Designing a minibinder against a DUF3806 domain-containing protein

Target, a DUF3806 domain-containing protein from Capnocytophaga: MSYTQDNFQDWIFYIDDKMDDFTQNFAQQHHLTLDYSIQSLDDLEQWIFTNFENNTLLIENAKLLDLLTIYIGETFRKHIGGKWVMNTENKKNAYYMLPVLWSENFKGVIYKSPRTYATACISRKKGNYISTILKNNMADMGIEVGE

Starting binder: MENLSPEEQEKKGEEALEQLRKIREDFINALEKSKEEVEKAYKTYLKKWTEIAGENFDYLQKYLQ

Backbone model:
């Protein structure tokens, strides 16, 4: 599995460059403030389901979905910690070969899947679906939500 | 408001988990192919996984580790 592990390390390596461009240029173009705040998740969620009628359309835009995955995940990491991991060994794991967040301090569901949050929010149209997941994780870990 | 009973929600979660297992098997079977074919299979796996997991996320939570 050296090919897929090498690809994952490359994906990790370019996160900062991708996010610099995404949070500055994409955000300006689309009138978003992408500052890794909890509010930015609600603003981004609104942008997502305004611009994509269904999750199939977003999934077909693989580059954008990758950027959304990274931004949501980096926002989670800034609030609850953790690191990007990929299980390349356990073929029975439901997250096999998917980049997910993990920390020994996570409680309940210990693997966080920001890719899933980006697509799940479209059909639910709650406006705070993604941020509610983050706030619930913070509550489970005893981390105070800033008010 | 949810339209599904707790039992119906559990069944949807189990069905989604089985769908994820099947697409994972398809990807694993593709790993013996050329590098280009593995890359294509991974993109297909990512798309199918994301569709199934995103649509069924609420029902899958207790099965995903």
């Amino acid at each position: 599995m050296s090919y897929t592990q090498d690809n994952f390390q490359d994906w990790i390596f370019y996160i900062d460059d991708k996010m610099d461009d995404f949070t500055q240029n994409f955000a300006q173009q689309h009138h978003l403030t992408l500052d890794y705040s909890i509010q930015s998740l609600d603003d981004l969620e609104q942008w997502i389901f305004t611009n994509f009628e269904n999750n199939t359309l977003l999934i077909e835009n693989a580059k954008l979905l990758d950027l959304l995955t990274i931004y949501i995940g980096e926002t989670f990491r800034k609030h609850i910690g953790g690191k990007w991991v990929m299980n390349t060994e356990n073929k029975k794991n439901a997250y096999y070969m998917l980049p997910v967040l993990w920390s020994e301090n996570f409680k309940g569901v210990i693997y966080k899947s920001p890719r899933t949050y980006a697509t799940a929010c479209i059909s639910r149209k709650k406006g705070n679906y993604i941020s509610t997941i983050l706030k619930n994780n913070m509550a489970d870990m005893g981390i105070e939500v800033g008010e | 408001m949810e339209n599904l009973s707790p039992e119906e929600q559990e069944k949807k979660g189990e069905e989604a988990l089985e769908q994820l297992r099947k697409i994972r098997e398809d990807f694993i079977n593709a790993l013996e192919k050329s590098k280009e074919e593995v890359e294509k299979a991974y993109k297909t796996y990512l798309k199918k996984w994301t569709e199934i997991a995103g649509e069924n996320f609420d029902y899958l939570q207790k099965y995903l580790q």

All structures and outcomes here are computed predictions rather than experimental measurements.

1. The binder changes are isoleucine 23 to valine and threonine 50 to leucine. Ile23 has no lasting target contact, while Thr50 packs against target Ile59, Arg115 and Thr119 and hydrogen bonds to Arg115. The pair is predicted to favor binding and becomes the baseline. Val23 stays off the interface, and Leu50 rests on Ile59 and Arg115 without that bond. A larger nonpolar group may suit this patch, though neither change is tested alone.

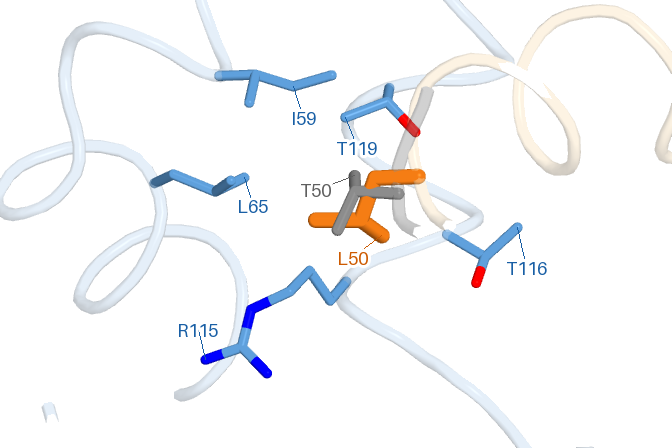
Threonine 50 (gray) to leucine (orange), with target residues including Ile59, Arg115 and Thr119 in blue. Each close-up shows one of several predicted models, with close polar atoms joined by dashes; the text follows the consensus of the predictions, so the two can differ.

2. Next are lysine 35 to proline and leucine 46 to threonine. Lys35 has no steady partner in the baseline, and Leu46 touches target Met1 and Leu98. If tested, this design should come out ahead, so both changes carry forward. Pro35 grazes target Tyr3, Thr46 brushes target Leu98 and Arg115, and binder Glu39 gains a hydrogen bond to target Ser2. The helix may sit better against the target's N-terminus.

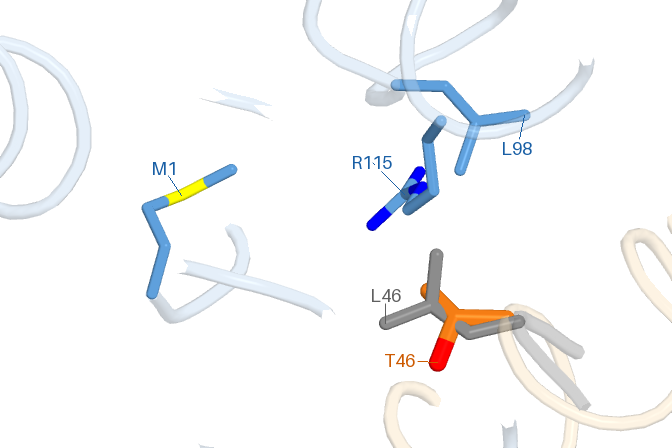
Leucine 46 to threonine, with target Met1, Leu98 and Arg115.

3. This design changes glutamate 39 to glutamine and tyrosine 45 to alanine. Glu39 hydrogen bonds to target Ser2, while Tyr45 bonds to the target's Tyr96 backbone and lies against its Leu98. With these introduced, predicted affinity falls sharply. No reliable bound structure emerges. Losing the tyrosine's ring and hydroxyl is a plausible cause, but the glutamine may contribute.

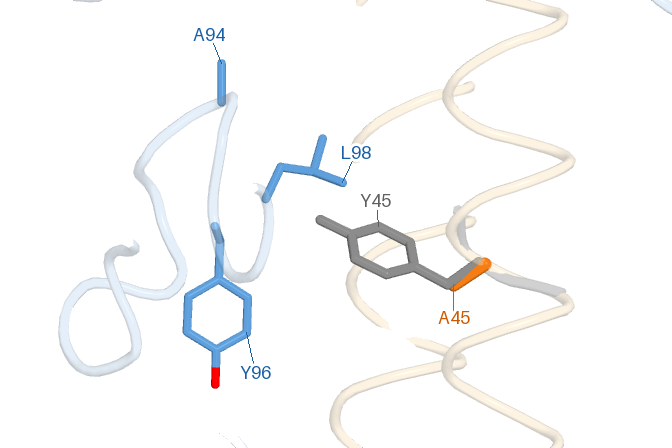
Tyrosine 45 to alanine, with target Ala94, Tyr96 and Leu98.

4. Tryptophan 49 to histidine replaces a ring that contacts target Tyr95 and Leu98 and hydrogen bonds to the target's Ala94 backbone. The change is computed to be favorable for binding and joins the baseline. His49 keeps the packing but loses the bond. Binder Arg24 and Tyr42 now reach target Asn93 and Leu98, respectively, and the binder's Leu50 backbone bonds to target Thr119. The smaller ring probably lets its neighbors settle closer.

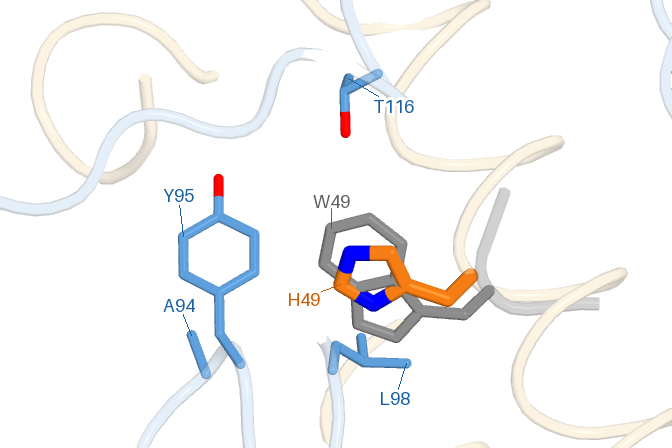
Tryptophan 49 to histidine, with target Ala94, Tyr95 and Leu98.

5. Glutamate 51 to lysine reverses the charge of a side chain lying against target Ile59. In a test it should come out level with the baseline, and it is not kept. Lys51 hydrogen bonds to target Thr56, perhaps trading one modest contact for another.

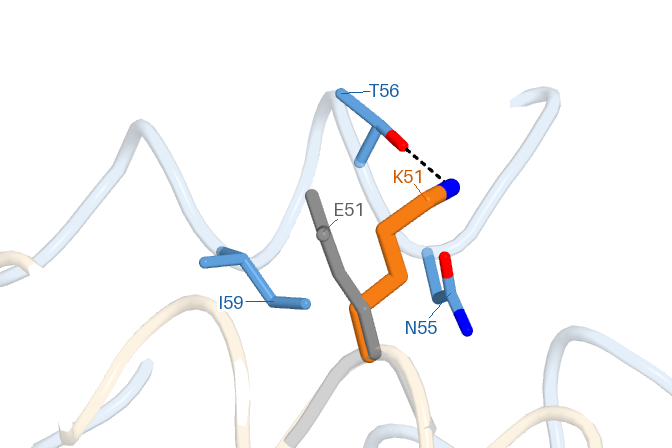
Glutamate 51 to lysine, with target Asn55, Thr56 and Ile59.

6. Phenylalanine 57 to alanine removes a ring seated among target Thr116, Tyr117, Ala120, Tyr129 and Ile133. With alanine there, modelled affinity falls. Ala57 only skims Ala120 and Tyr129, and the backbones of binder Gly54 and Glu55 release target Arg124. New contacts nearby apparently cannot make up for the vacated hydrophobic pocket.

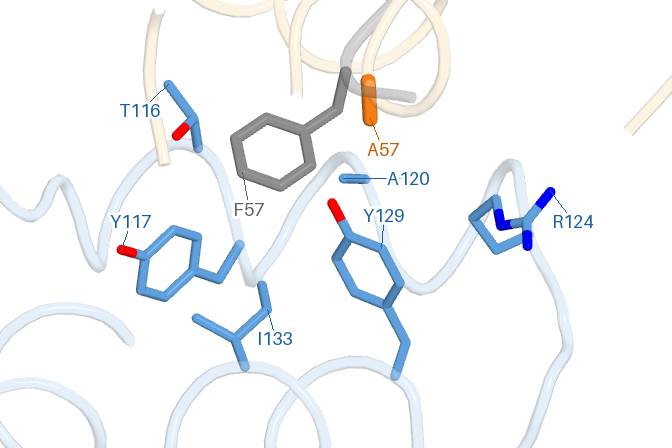
Phenylalanine 57 to alanine, with target Tyr117, Ala120, Tyr129 and Ile133.

7. Phenylalanine 27 to tyrosine comes with glycine 54 to leucine. Phe27 touches target Tyr3, Tyr96 and Met97, and the Gly54 backbone hydrogen bonds to target Arg124. The pair is predicted to be strongly unfavorable for binding. The binder cannot be placed with confidence, so crowding by the leucine or the added hydroxyl is only a guess.

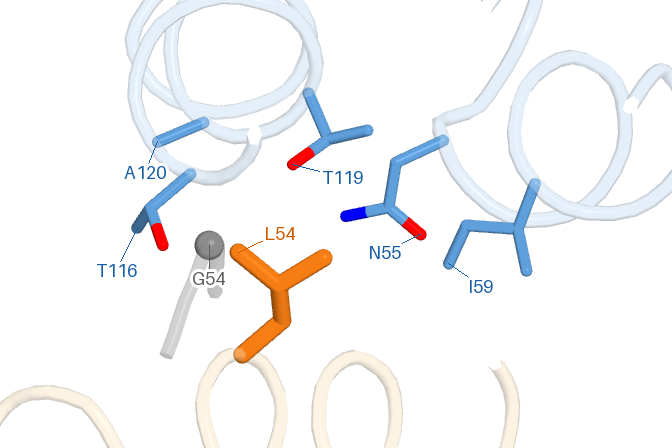
Glycine 54 to leucine, with target Thr116, Thr119 and Ala120.

8. The changes are histidine 49 to tryptophan and glycine 54 to serine. His49 sits on target Tyr95 and Leu98, and Gly54 holds target Arg124 through its backbone. If tested, the design should tie with the baseline, which stays. Trp49 regains its bond to target Ala94, but the neighboring contacts gained in design 4 disappear. Ser54 keeps Arg124, touches target Thr119 and Ala120, and bonds to Thr119, possibly offsetting the tryptophan's cost.

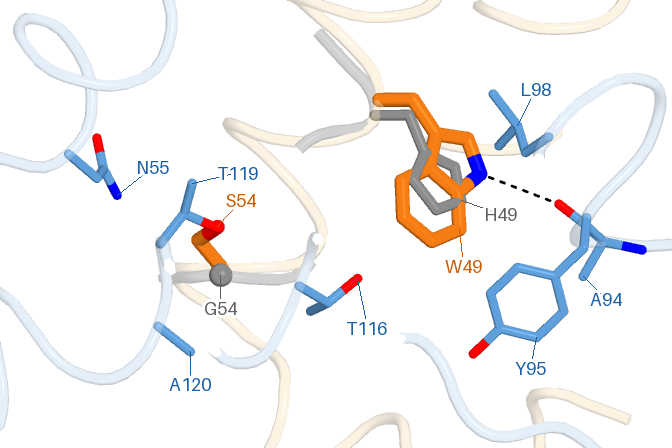
Glycine 54 to serine and histidine 49 to tryptophan, with target Ala94, Tyr95, Leu98 and Thr119.

9. Glutamate 55 to histidine alters a residue whose backbone hydrogen bonds to target Arg124. With it introduced, expected affinity drops steeply. There is no trustworthy model of the complex, and a contact made only through the backbone does not explain the drop.

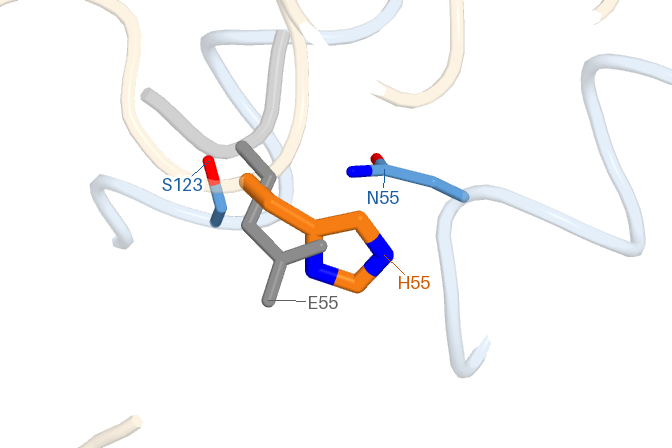
Glutamate 55 to histidine, with target Asn55 and Ser123.

10. Next come lysine 47 to alanine and alanine 53 to glycine. Lys47 lies against target Ile59, and Ala53 grazes target Thr116. Together they are predicted to be unfavorable for binding. Ala47 hardly reaches Ile59, Gly53 still grazes Thr116, and binder Gln65 leaves target Val109. Lost packing or glycine's tendency to loosen helices could be responsible.

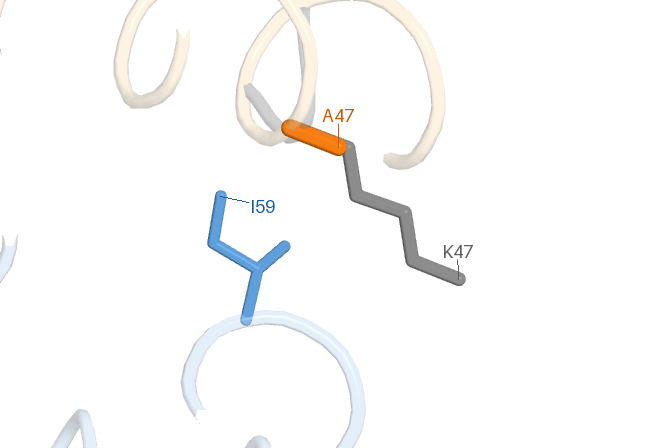
Lysine 47 to alanine, with target Ile59.

11. Glutamine 65 to methionine changes the binder's C-terminal residue, which touches target Val109 and uses its backbone to hydrogen bond with target Ser113 and Tyr117. In a test this should finish behind the baseline. Met65 loses those contacts and only brushes target Ile110 and Tyr111, suggesting that glutamine helps position the tail's backbone.

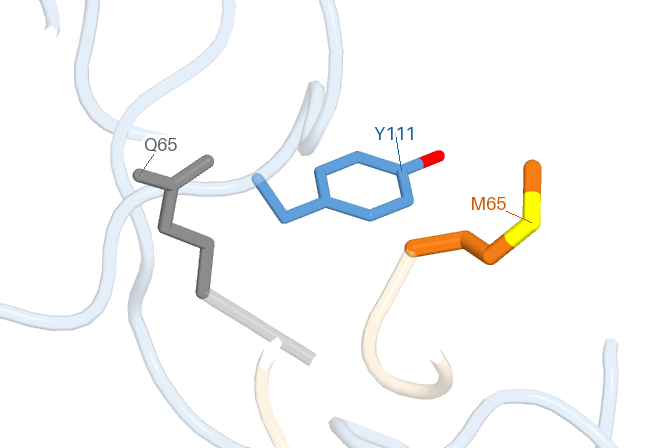
Glutamine 65 to methionine near target Tyr111, with the old binder overlaid on the new pose.

12. Arginine 24 to serine accompanies glutamine 65 to asparagine. Arg24 bonds to the target's Lys91 backbone and lies along its Asn93 and Tyr96, while Gln65 holds target Val109, Ser113 and Tyr117. With both introduced, computed affinity falls a long way. Ser24 has no stable contact, and Asn65 merely skims target Gly108 through Tyr111. Both side chains may be too short.

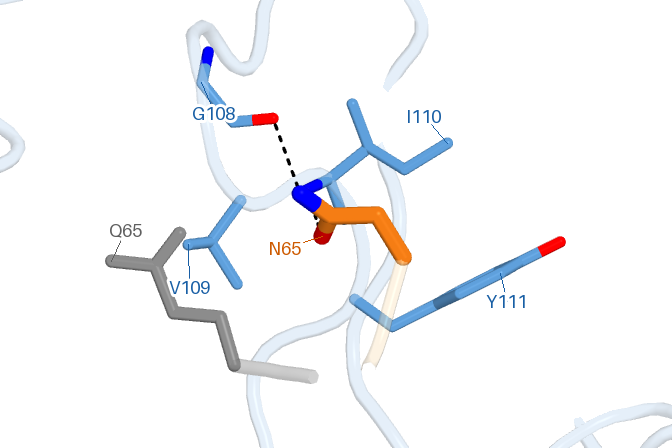
Glutamine 65 to asparagine near target Gly108 through Tyr111, with the old binder overlaid on the new pose.

13. This design makes asparagine 56 to serine and phenylalanine 57 to arginine. Asn56 lightly touches target Arg124, and Phe57 fills the pocket around target Ala120. The pair is modelled as very unfavorable for binding. Ser56 loses contact, and Arg57 retains only target Tyr117 and Ile133. A flexible, charged side chain probably suits this largely nonpolar site poorly.

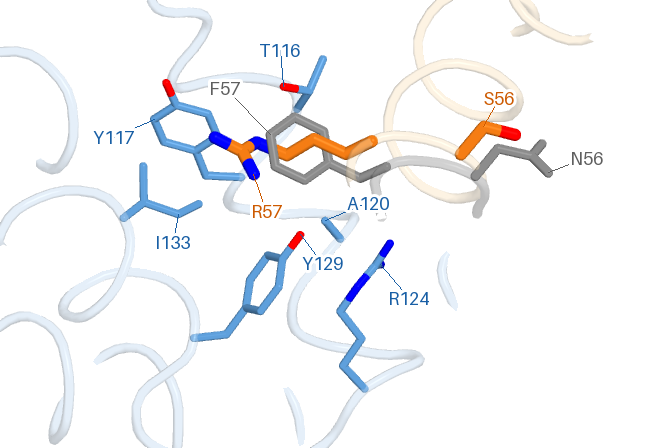
Phenylalanine 57 to arginine and asparagine 56 to serine, with target Tyr117, Arg124 and Ile133.

14. Leucine 50 to alanine is paired with glutamate 51 to isoleucine. Both old residues touch target Ile59, and Leu50 also contacts target Arg115 and, through its backbone, Thr119. If tested, this should match the baseline, which is retained. Ala50 loses only Ile59, which Ile51 still covers, so the isoleucine may compensate for the missing leucine.

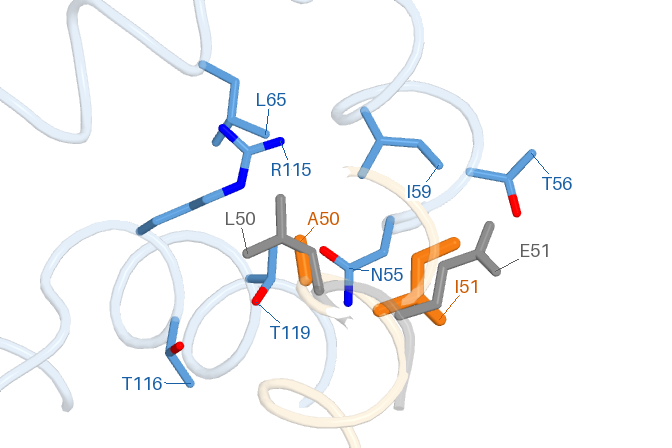
Leucine 50 to alanine and glutamate 51 to isoleucine, with target Ile59, Arg115 and Thr119.

15. The changes are arginine 24 to threonine and lysine 47 to tryptophan. Arg24 engages target Lys91, Asn93 and Tyr96, and Lys47 meets target Ile59. With these in place, predicted affinity drops heavily. Trp47 spreads over target Thr56, Ile59 and Glu60, but Thr24 keeps only Tyr96. As in design 12, losing arginine's reach is a likely factor, though it is not isolated.

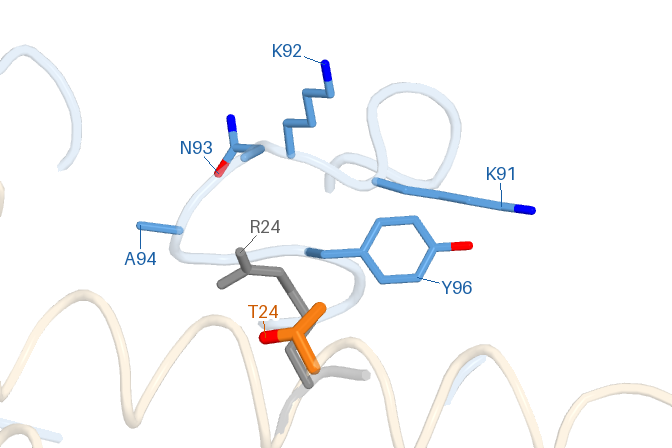
Arginine 24 to threonine, with target Lys91, Asn93 and Tyr96.

16. Aspartate 58 to glutamine comes with glutamine 65 to tyrosine. Asp58 forms a salt bridge with target Arg124 and a hydrogen bond with target Tyr129, while Gln65 contacts target Val109, Ser113 and Tyr117. The pair is expected to be unfavorable for binding. Tyr65 keeps the Tyr117 bond and rests on target Tyr95, Ser113 and Thr116. Gln58 merely touches Arg124, which also loses its bonds to the binder's backbone, so the missing charge may matter.

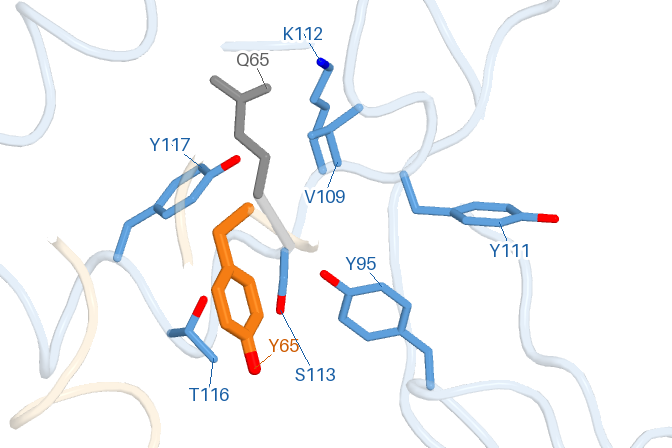
Glutamine 65 to tyrosine, with target Tyr95, Ser113, Thr116 and Tyr117.

17. Next are isoleucine 28 to tryptophan and phenylalanine 57 to aspartate. Ile28 touches target Lys91 and Tyr96, and Phe57 occupies its pocket. In a test this should trail the baseline by a wide margin. Trp28 keeps the same partners, while Asp57 bonds to target Tyr129 but loses target Thr116 and Ile133. Burying a carboxylate probably costs more than that bond returns.

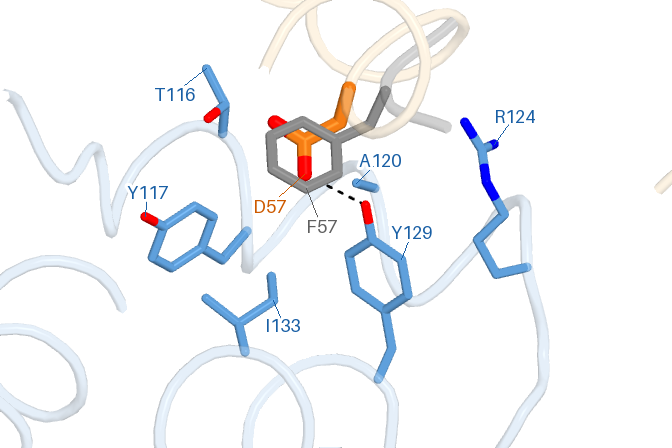
Phenylalanine 57 to aspartate, with target Tyr117, Ala120, Tyr129 and Ile133.

18. This design combines phenylalanine 27 to tryptophan with valine 38 to tyrosine. Both old residues contact target Tyr3, and Phe27 also meets target Tyr96 and Met97. With both introduced, modelled affinity falls sharply. No dependable binding arrangement is found, perhaps because the larger rings compete for room around Tyr3.

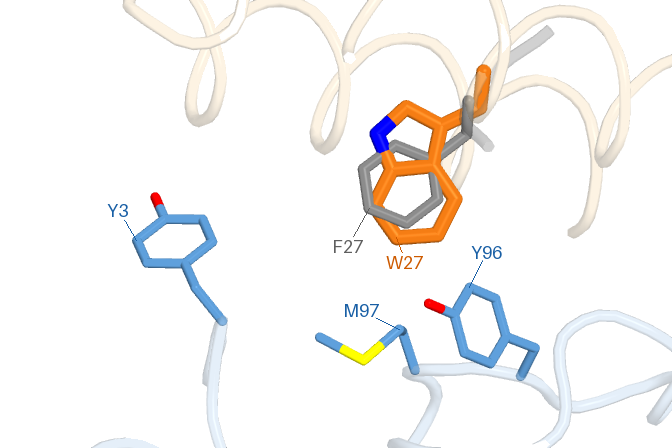
Phenylalanine 27 to tryptophan, with target Tyr3, Tyr96 and Met97.

The best overall is design 4, which carries Val23, Pro35, Thr46, His49 and Leu50 and is predicted to bind far better than the start, with a confidently modelled interface.

Its sequence: MENLSPEEQEKKGEEALEQLRKVREDFINALEKSPEEVEKAYKTYTKKHLEIAGENFDYLQKYLQ

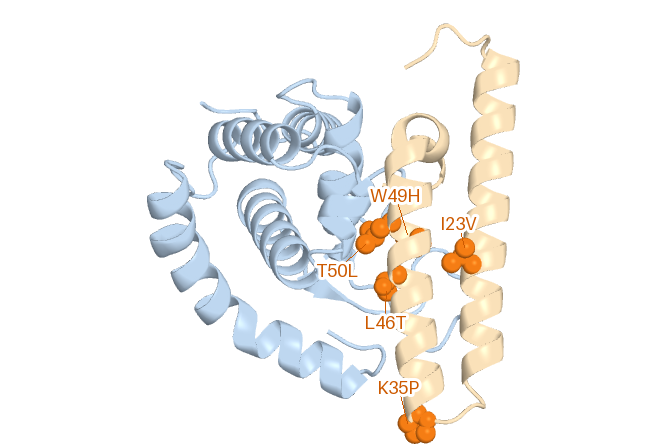
The final complex, with the target pale blue, the binder pale orange and side chains that differ from the start as orange spheres.

The predictions favor phenylalanine at binder position 57, filling the pocket formed by target Tyr117, Ala120, Tyr129 and Ile133. Beside it, they favor Asp58 paired with target Arg124, Glu55 retained, and a small residue at 54. Along the target's Lys91 to Leu98 loop, they favor the binder's long Arg24, nonpolar Phe27 and Ile28, backbone-bonding Tyr42 and Tyr45, and histidine over tryptophan at 49. Binder positions 47, 50 and 51 should cover target Ile59, with some latitude at 50 and 51, and Gln65 appears to secure the tail. Many of these preferences rest on paired changes, and that for Tyr42 on contacts alone.

The predictions argue against small or charged residues at binder position 57 and histidine at 55. Less certainly, they discourage shortening 24 or 45, neutralizing 58, and adding large side chains at 27, 38 or 54.